The site on this target, the CRISPR-associated endoribonuclease Cas2 from an unclassified Bacteroidota bacterium, mixes lysines and arginines with aromatic and aliphatic side chains on helical surfaces. A binder, here an antibody Fv, must cover the nonpolar groups without stranding the neighbouring charges away from water.

Target sequence: MNNVIIVTYDISNNKTRTHFSKFLEKYGVRVQFSVYEIQNSKRILDIVQNAIQAKFKKRFESGDSVYLFKANHNDTIRYGSAALIDKDLIIL

Starting antibody: VH: QVQLVQSGAEVRKPGASVKVSCKASGDTLTIEEVSWVRQAPGQGLEWMGSIWLGTDLTAYAQKFQGRVTITADESTSTAYMELSSLRSEDTAIYYCARELLAILILDSWGKGTLVTVSS VL: DIQMTQSPSTLSASIGDRVTITCRASEGISDLLAWYQQKPGKAPKLLIYKASTLDSGAPSRFSGSGSGTDFTLTISSLQPDDFATYYCQQTFTETWTFGGGTKLEIK

Predicted starting complex, target first:
């Protein structure tokens, strides 16, 4: 069972976006621009949700958004450089 | 285990400024944000502001906006709180504490720094 | 900033009493409220977080309840070690406001 959380965001302010990405780097892996994969653990999910609630969302502008999606790592279909994220599929 | 070590007691005259330091030691990789909280003699706790040690991202209580400046030096894991235009009402113990984001509380409190403002 | 109104400011009680302390937020804070105990000359100690979750280091006689704007801390049977000052704190916004405190004294 390898459920993960995919955090994707659209944040217009450059300073807020940079701070948010730096924060997510402590807890997950960047898989695309503005897309991070974090562990589906209660501790990490609580940290991320609490930080958004208490720190970041006040700084969002109109049209800004953050989504947290549940996904299964092993069931995810990957193309291009995304295929390198699954170590069992790396053939180099 | 995180420990927060604060600078020593300060005496200042009204109108001056004071800068208190708060150095993290131990497992400093678990510290993301530090809060500053003060307590005047016989009074309650007042949250003053916070800083994320690795950035310039700060928040200030409205009461202290314009008089307090919170800074940090990530290379030394040290936060600083500077309070300007001191008044006798600013006599208090100034604490730093870790913001534990997993459960949204303050823990690992420093021992406090007494700041006395007298003429 | 969210104002936290704590009552009573002083409470006298006897060992064995059931004690209730209240805290009210000026606007809704969901369940993002913590309770701390402070003894003279010491930094505050966490008792309860997220309104009702007991910290692992806190005695089971402490409990918390509430959501939105109205919150309570209850001590089911007061012990000698419980004579202290109690603070609520909201952590819903980035400005983590404390209540004014409740000093619990021996009767």
């Amino acid at each position: 069972m390898n459920n993960v959380i995919i955090v994707t965001y659209d944040i217009s302010n450059n300073k807020t976006r940079t701070h948010f990405s730096k924060f997510l780097e402590k807890y997950g892996v960047r898989v695309q621009f503005s897309v991070y994969e974090i562990q589906n653990s209660k501790r990490i999910l609580d940290i991320v949700q609490n930080a958004i609630q208490a720190k970041f969302k006040k700084r969002f502008e109109s049209g800004d958004s953050v989504y947290l999606f549940k996904a299964n790592h092993n069931d995810t279909i990957r193309y291009g450089s995304a295929a390198l994220i699954d170590k069992d599929l790396i053939i180099l | 285990q995180v420990q927060l070590v604060q600078s020593g007691a300060e005496v200042r005259k009204p109108g001056a400024s004071v800068k208190v330091s708060c150095k993290a030691s131990g497992d400093t990789l678990t510290i993301e944000e530090v809060s500053w909280v003060r307590q005047a003699p016989g009074q309650g706790l007042e949250w003053m502001g916070s800083i994320w040690l690795g950035t310039d991202l700060t928040a200030y209580a409205q009461k202290f906006q314009g008089r307090v400046t919170i800074t940090a030096d990530e290379s030394t894991s040290t936060a600083y709180m500077e309070l300007s235009s001191l008044r006798s009402e600013d006599t208090a113990i100034y604490y730093c504490a870790r913001e534990l984001l997993a459960i949204l509380i303050l823990d690992s409190w420093g021992k406090g720094t007494l700041v006395t403002v007298s003429s | 900033d969210i104002q936290m109104t704590q009552s009573p400011s002083t409470l006298s009680a006897s060992i064995g009493d059931r004690v209730t302390i209240t805290c009210r937020a000026s606007e809704g804070i969901s369940d993002l409220l913590a309770w701390y105990q402070q003894k003279p000359g010491k930094a505050p100690k966490l008792l309860i977080y997220k309104a009702s979750t007991l910290d692992s280091g806190a005695p089971s006689r402490f409990s918390g309840s509430g959501s939105g704007t109205d919150f309570t801390l209850t001590i089911s049977s007061l012990q000698p070690d419980d004579f202290a000052t109690y603070y609520c704190q909201q952590t819903f916004t980035e400005t983590w406001t404390f209540g004014g405190g409740t000093k619990l004294e021996i009767k």

All structures and binding changes here are computed predictions, not measurements. H: and L: mark the antibody's heavy and light chains, each numbered sequentially, and unprefixed residues belong to the target. The baseline is the best design so far, initially the starting antibody.

## Mutant 1

What does L:W96V, in CDR-L3, do?

Result: The mutant is a poorer predicted binder. The tryptophan only grazes A54, yet with valine the complex cannot be modelled reliably. The large ring may support the surrounding loops.

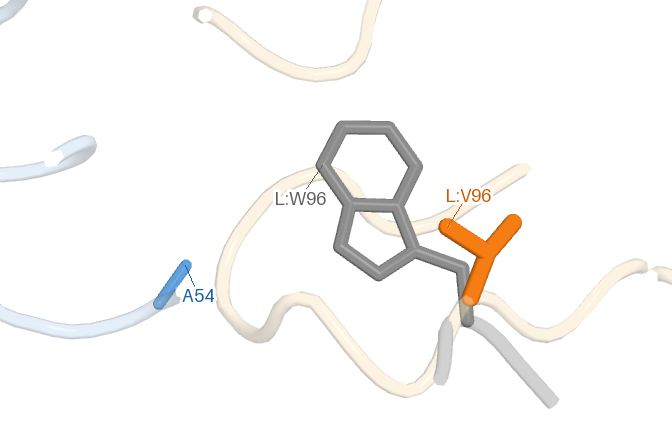
L:W96V near A54, with the old side chain gray, the new one orange and target residues blue. Here and below, any dashes link polar atoms that lie close in one sampled model; the text follows the consensus of the predictions, so the two can differ.

## Mutant 2

How does H:E32F in CDR-H1 fare together with H:L100D in CDR-H3?

Result: This is a far better predicted binder and becomes the baseline. Position H:32 gives up its hydrogen bond and packing with Y27, and the phenylalanine finds no lasting partner. H:D100 forms a salt bridge with R43, where leucine made no steady contact. Nearby, H:L101 gains packing against I47. The new charge pair is a plausible cause, but neither mutation is tested alone.

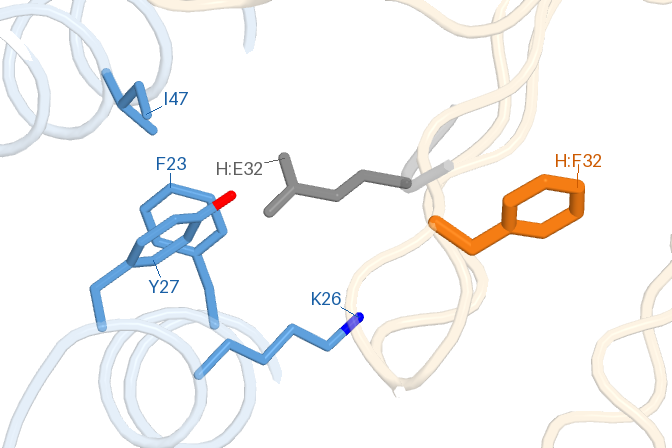
H:E32F with F23, K26, Y27 and I47.

## Mutant 3

What follows from combining H:F32E, H:D56G in CDR-H2 and L:F92Y in CDR-L3?

Result: The combination is a poorer predicted binder. The restored glutamate pairs with K26 and hydrogen-bonds to Y27, H:56 has no stable contact either way, and L:Y92 brushes Q53 and A54. Elsewhere, H:W52 loses A51 and L:E94 loses its salt bridge to K55. Glycine might loosen CDR-H2, but the contacts identify no single cause.

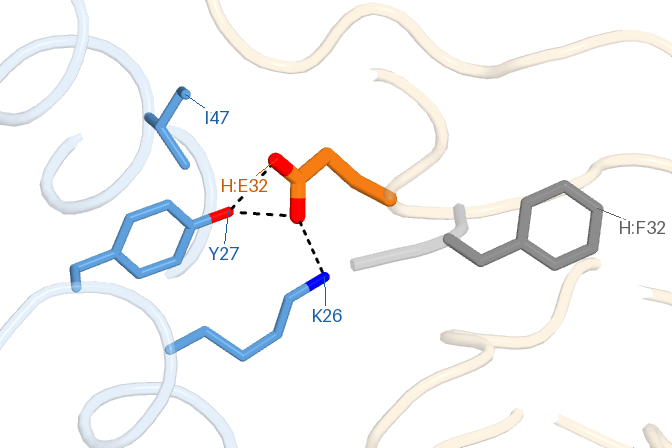
H:F32E with K26, Y27 and I47.

## Mutant 4

What happens with H:W52F and H:T55V, both in CDR-H2, plus L:F92Y?

Result: They give a better predicted binder, and all are carried forward. The smaller ring at H:52 keeps F23 but releases A51 and K55. H:V55 lies against H19, K22 and F23, replacing a threonine whose backbone hydrogen-bonded to H19. L:Y92 now rests on Q53, and H:E99 pairs with K55. Valine is about the size of threonine without the hydroxyl, which may suit this patch of rings and lysine methylenes.

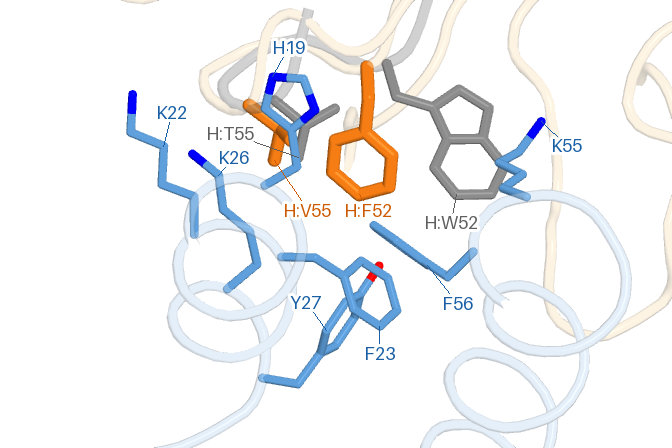
H:T55V and H:W52F with H19, K22, F23, K26, Y27, K55 and F56.

## Mutant 5

How do H:F52Y and H:V55T, each adding a hydroxyl, affect the design?

Result: A far poorer predicted binder emerges. Tyrosine still meets F23, but threonine keeps only K22, losing H19 and F23. H:D56 gains a hydrogen bond to H19. Hydroxyls are costly to bury without partners, which could explain the decline.

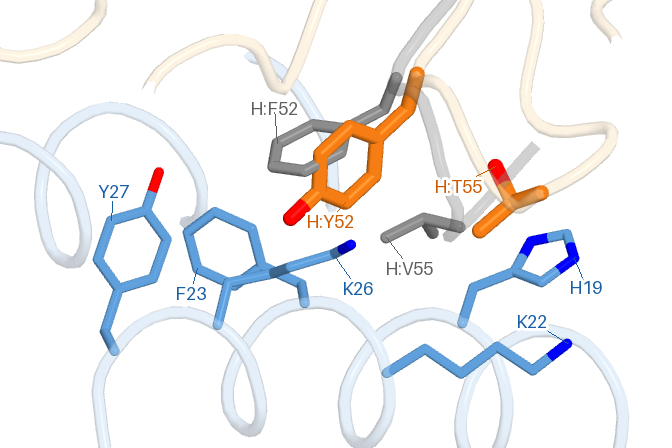
H:V55T and H:F52Y with H19, K22, F23, K26 and Y27.

## Mutant 6

What is the effect of H:L101W in CDR-H3 with L:Y92H?

Result: The pair makes a far poorer predicted binder. In the baseline, H:L101 sits against I47 and hydrogen-bonds to N50 through its backbone, while L:Y92 covers Q53. The mutant has no dependable binding geometry. Tryptophan may be too bulky here, though the histidine could also contribute.

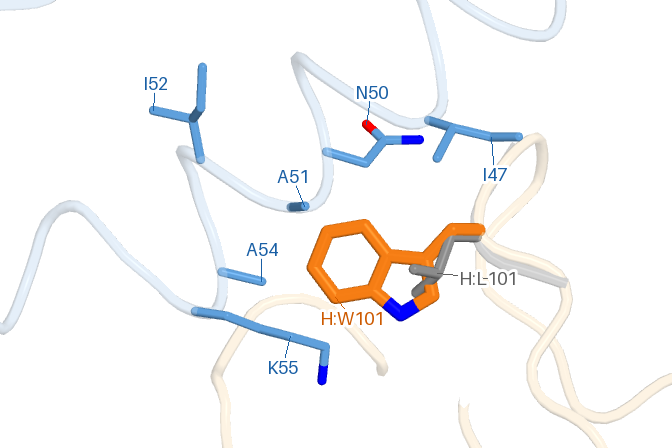
H:L101W overlaid on the baseline pose, with I47, N50, A51, I52, A54 and K55.

## Mutant 7

What does H:V55T do alone?

Result: It yields a poorer predicted binder. Threonine again holds K22 without H19 or F23, and L:Y92 slips off Q53. This isolates a preference for valine in this setting, probably for its nonpolar surface. The larger drop in mutant 5 suggests that H:Y52 carries an additional cost.

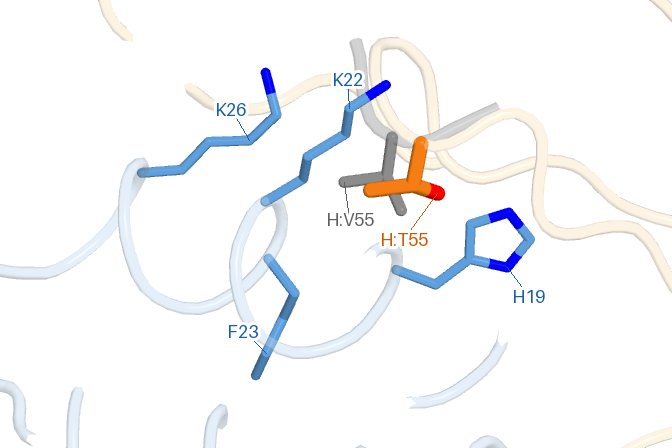
H:V55T with H19, K22, F23 and K26.

## Mutant 8

How does the design respond to L:T95P in CDR-L3?

Result: The mutant is a better predicted binder and takes over as the baseline. Threonine has no steady contact, and proline only skims K58. Its neighbour L:E94, however, trades a salt bridge with R59 for one with K55 and gains a backbone hydrogen bond to K58. Proline restricts the backbone, so it may help by shaping the loop.

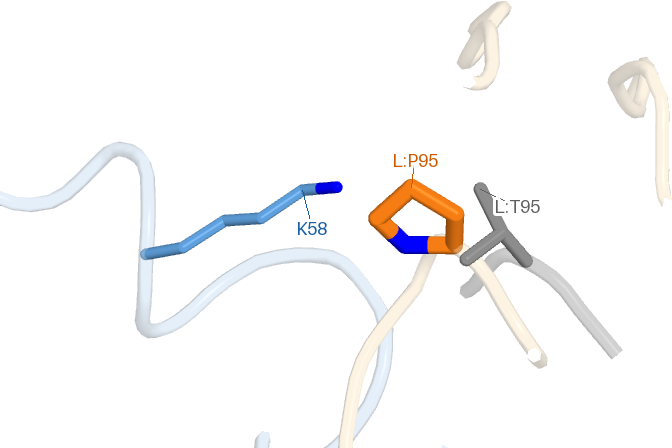
L:T95P beside K58.

## Mutant 9

What comes of H:L101M and H:A102V in CDR-H3, along with L:Y92R?

Result: This is a far poorer predicted binder. Beforehand, H:L101 touches I47 and K55, H:A102 touches R43 and I47, and both backbones bond to N50, while L:Y92 engages Q53. Afterwards, the antibody cannot be placed with confidence. Arginine may be repelled by this basic surface, but the individual effects cannot be separated.

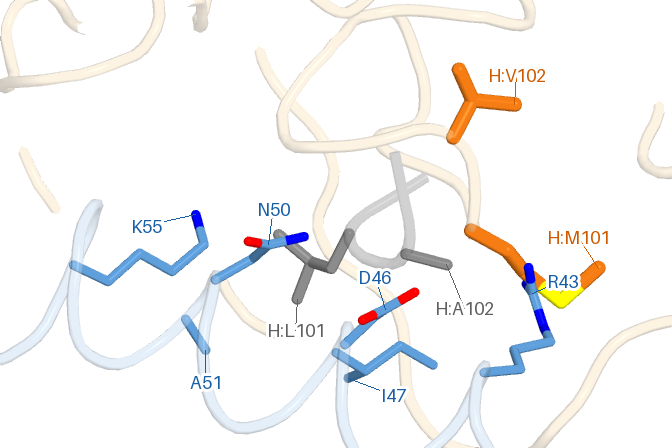
H:L101M and H:A102V overlaid on the baseline pose, with R43, D46, I47, N50, A51 and K55.

## Mutant 10

Where do H:F52L, H:L57I in CDR-H2 and H:D100A lead?

Result: They produce a far poorer predicted binder, with no trustworthy modelled complex. The mutations remove the ring against F23, reshape a leucine spanning H19, K55, F56 and R59, and delete the charge paired with R43. Any of these could matter.

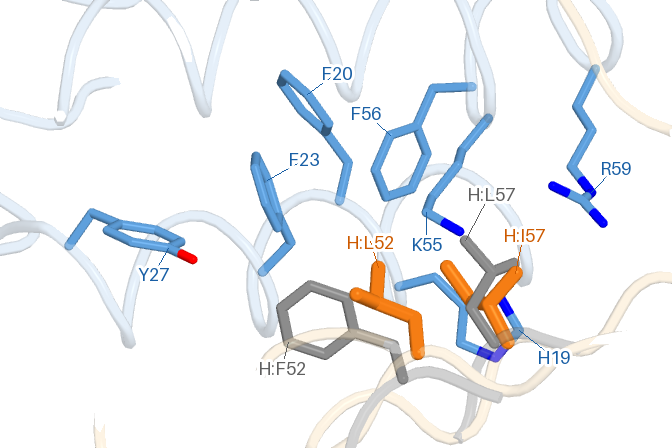
H:L57I and H:F52L overlaid on the baseline pose, with H19, F20, F23, Y27, K55, F56 and R59.

## Mutant 11

What does L:D31N, in CDR-L1, do?

Result: It is a comparable predicted binder, so the baseline stays. Neither residue holds a contact with the target, which probably explains why removing the charge matters little.

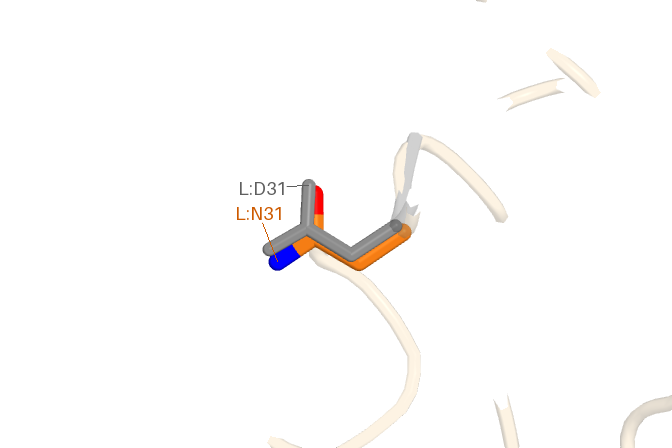
L:D31N, with no target residue close enough to draw.

## Mutant 12

How does H:A102V fare when paired with L:Y92I?

Result: The mutant is a far poorer predicted binder. Valine keeps I47 but loses R43 and the backbone bond to N50, and H:D100 also parts from R43. L:I92 exchanges the Q53 contacts for a backbone hydrogen bond with A54. Branching close to the backbone may disturb CDR-H3, although the tyrosine is lost too.

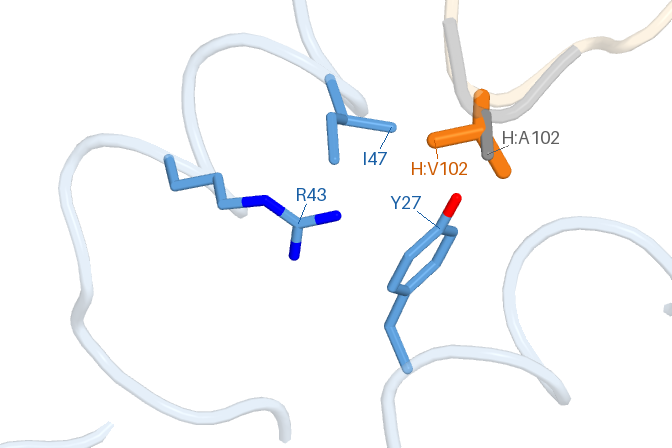
H:A102V with Y27, R43 and I47, the baseline binder overlaid on the mutant's pose.

## Mutant 13

What about H:D56N, H:L101I and L:Y92I together?

Result: This set gives a poorer predicted binder. Position H:56 remains marginal, grazing K15 instead of H19. H:I101 moves toward F23, A51 and F56, keeping K55 but abandoning I47 and the N50 bond. L:I92 only brushes Q53 and A54. The wider nonpolar contact apparently fails to offset the other changes.

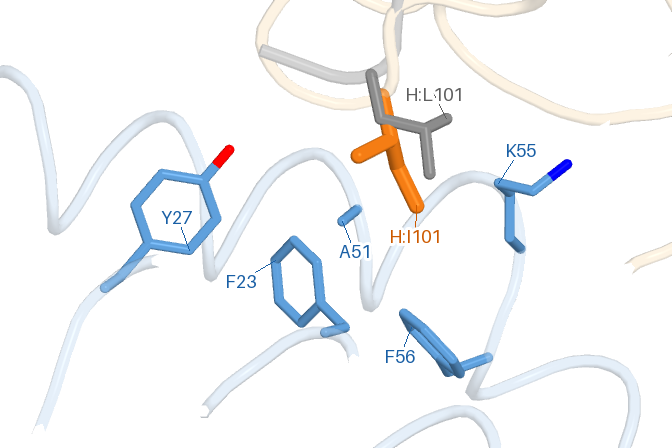
H:L101I with F23, Y27, A51, K55 and F56, the baseline binder overlaid on the mutant's pose.

## Mutant 14

What happens with H:A102Q?

Result: The mutant is neither a better nor a poorer predicted binder, and it is not kept. Glutamine lies along R43 and D46 and leaves I47, while the backbone bond to N50 survives. Size alone is therefore an unlikely objection at H:102. The salt bridge from H:D100 to R43 also disappears, so it seems dispensable here.

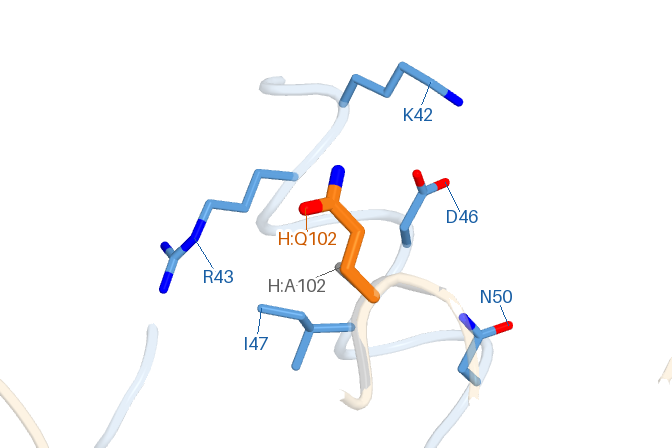
H:A102Q with K42, R43, D46, I47 and N50.

## Mutant 15

How do H:I31V in CDR-H1 and H:L104E in CDR-H3 perform?

Result: Together they make a far poorer predicted binder, whose placement is uncertain. The baseline has H:I31 against K26 and Y27, and H:L104 against N50. Burying a carboxylate beside neutral residues could be costly, though the shorter valine may share responsibility.

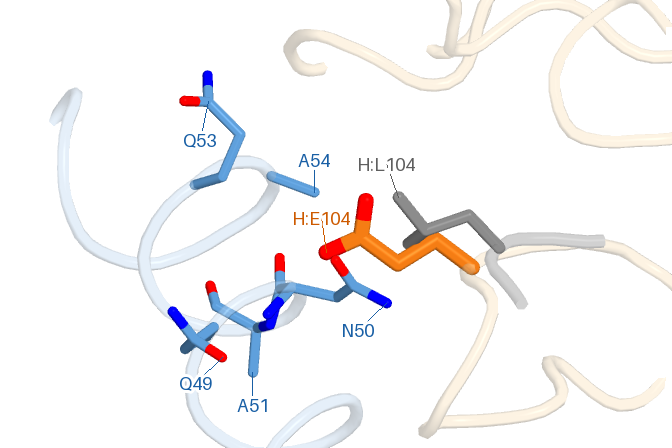
H:L104E overlaid on the baseline pose, with Q49, N50, A51, Q53 and A54.

## Mutant 16

What is the effect of H:I103V in CDR-H3?

Result: It is about as good a predicted binder, and the baseline is unchanged. Both side chains make only glancing contact with N50, so the missing methylene probably contributes little.

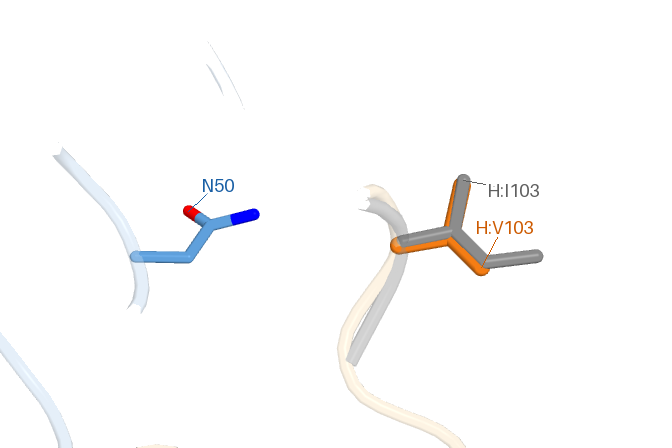
H:I103V beside N50.

## Mutant 17

What follows from H:F32E with L:S30G and L:D31N, both in CDR-L1?

Result: This is a better predicted binder and becomes the baseline. H:E32 forms a salt bridge with K26, while neither light-chain position engages the target before or after. The antibody shifts: H:F52 moves from F23 to H19, H:V55 leaves H19, and H:E33 and H:S50 hydrogen-bond to H19 and K55 respectively. The K26 bridge also appears in mutant 3, so its presence does not guarantee a gain, and no single mutation can take the credit.

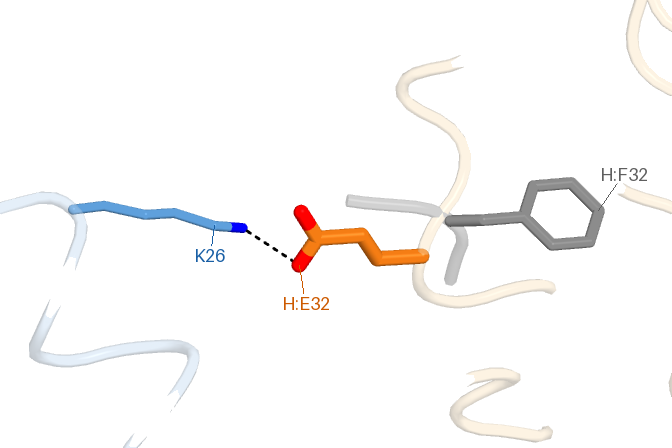
H:F32E with K26, the previous baseline overlaid on the mutant's pose.

## What the target wants

Mutant 17 is the best design overall, a far better predicted binder than the start, with a confidently modelled interface. It carries H:W52F, H:T55V, H:L100D, L:S30G, L:D31N, L:F92Y and L:T95P, with H:32 back at glutamate.

Final antibody: VH: QVQLVQSGAEVRKPGASVKVSCKASGDTLTIEEVSWVRQAPGQGLEWMGSIFLGVDLTAYAQKFQGRVTITADESTSTAYMELSSLRSEDTAIYYCAREDLAILILDSWGKGTLVTVSS VL: DIQMTQSPSTLSASIGDRVTITCRASEGIGNLLAWYQQKPGKAPKLLIYKASTLDSGAPSRFSGSGSGTDFTLTISSLQPDDFATYYCQQTYTEPWTFGGGTKLEIK

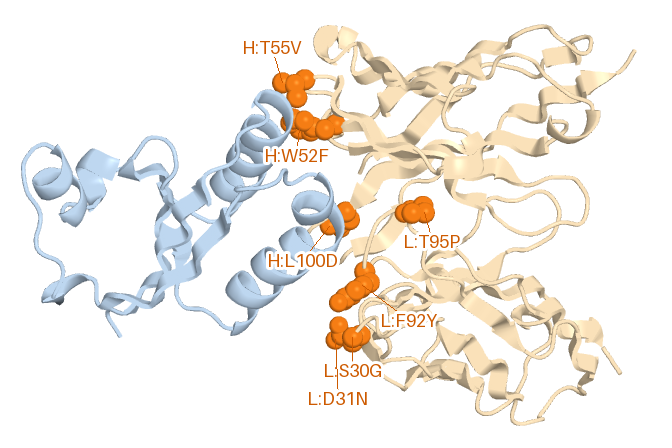
The final complex, with the target pale blue, the binder pale orange and side chains that differ from the start as orange spheres.

The predictions favor nonpolar side chains across the helices. In the final pose, H:F52, H:V55 and H:L57 cover the stretch from K15 to K22, while H:L101, H:A102 and H:L104 meet F23, K55, I47, N50 and A54. They also favor acids placed beside target bases: H:E32 at K26, H:E99 at K55, and L:E94 at K55 and R59. In CDR-L3, the favored arrangement has L:Y92 on Q53, L:P95 probably shaping the loop, and L:W96 against A54 and K55.

Single mutations argue most clearly against threonine at H:55 or L:95 and valine at L:96. Combined mutations suggest, less firmly, avoiding tyrosine at H:52, valine at H:102, a charge at H:104, and replacements of H:L101 or L:Y92. L:31, H:103 and, for glutamine, H:102 have room for change.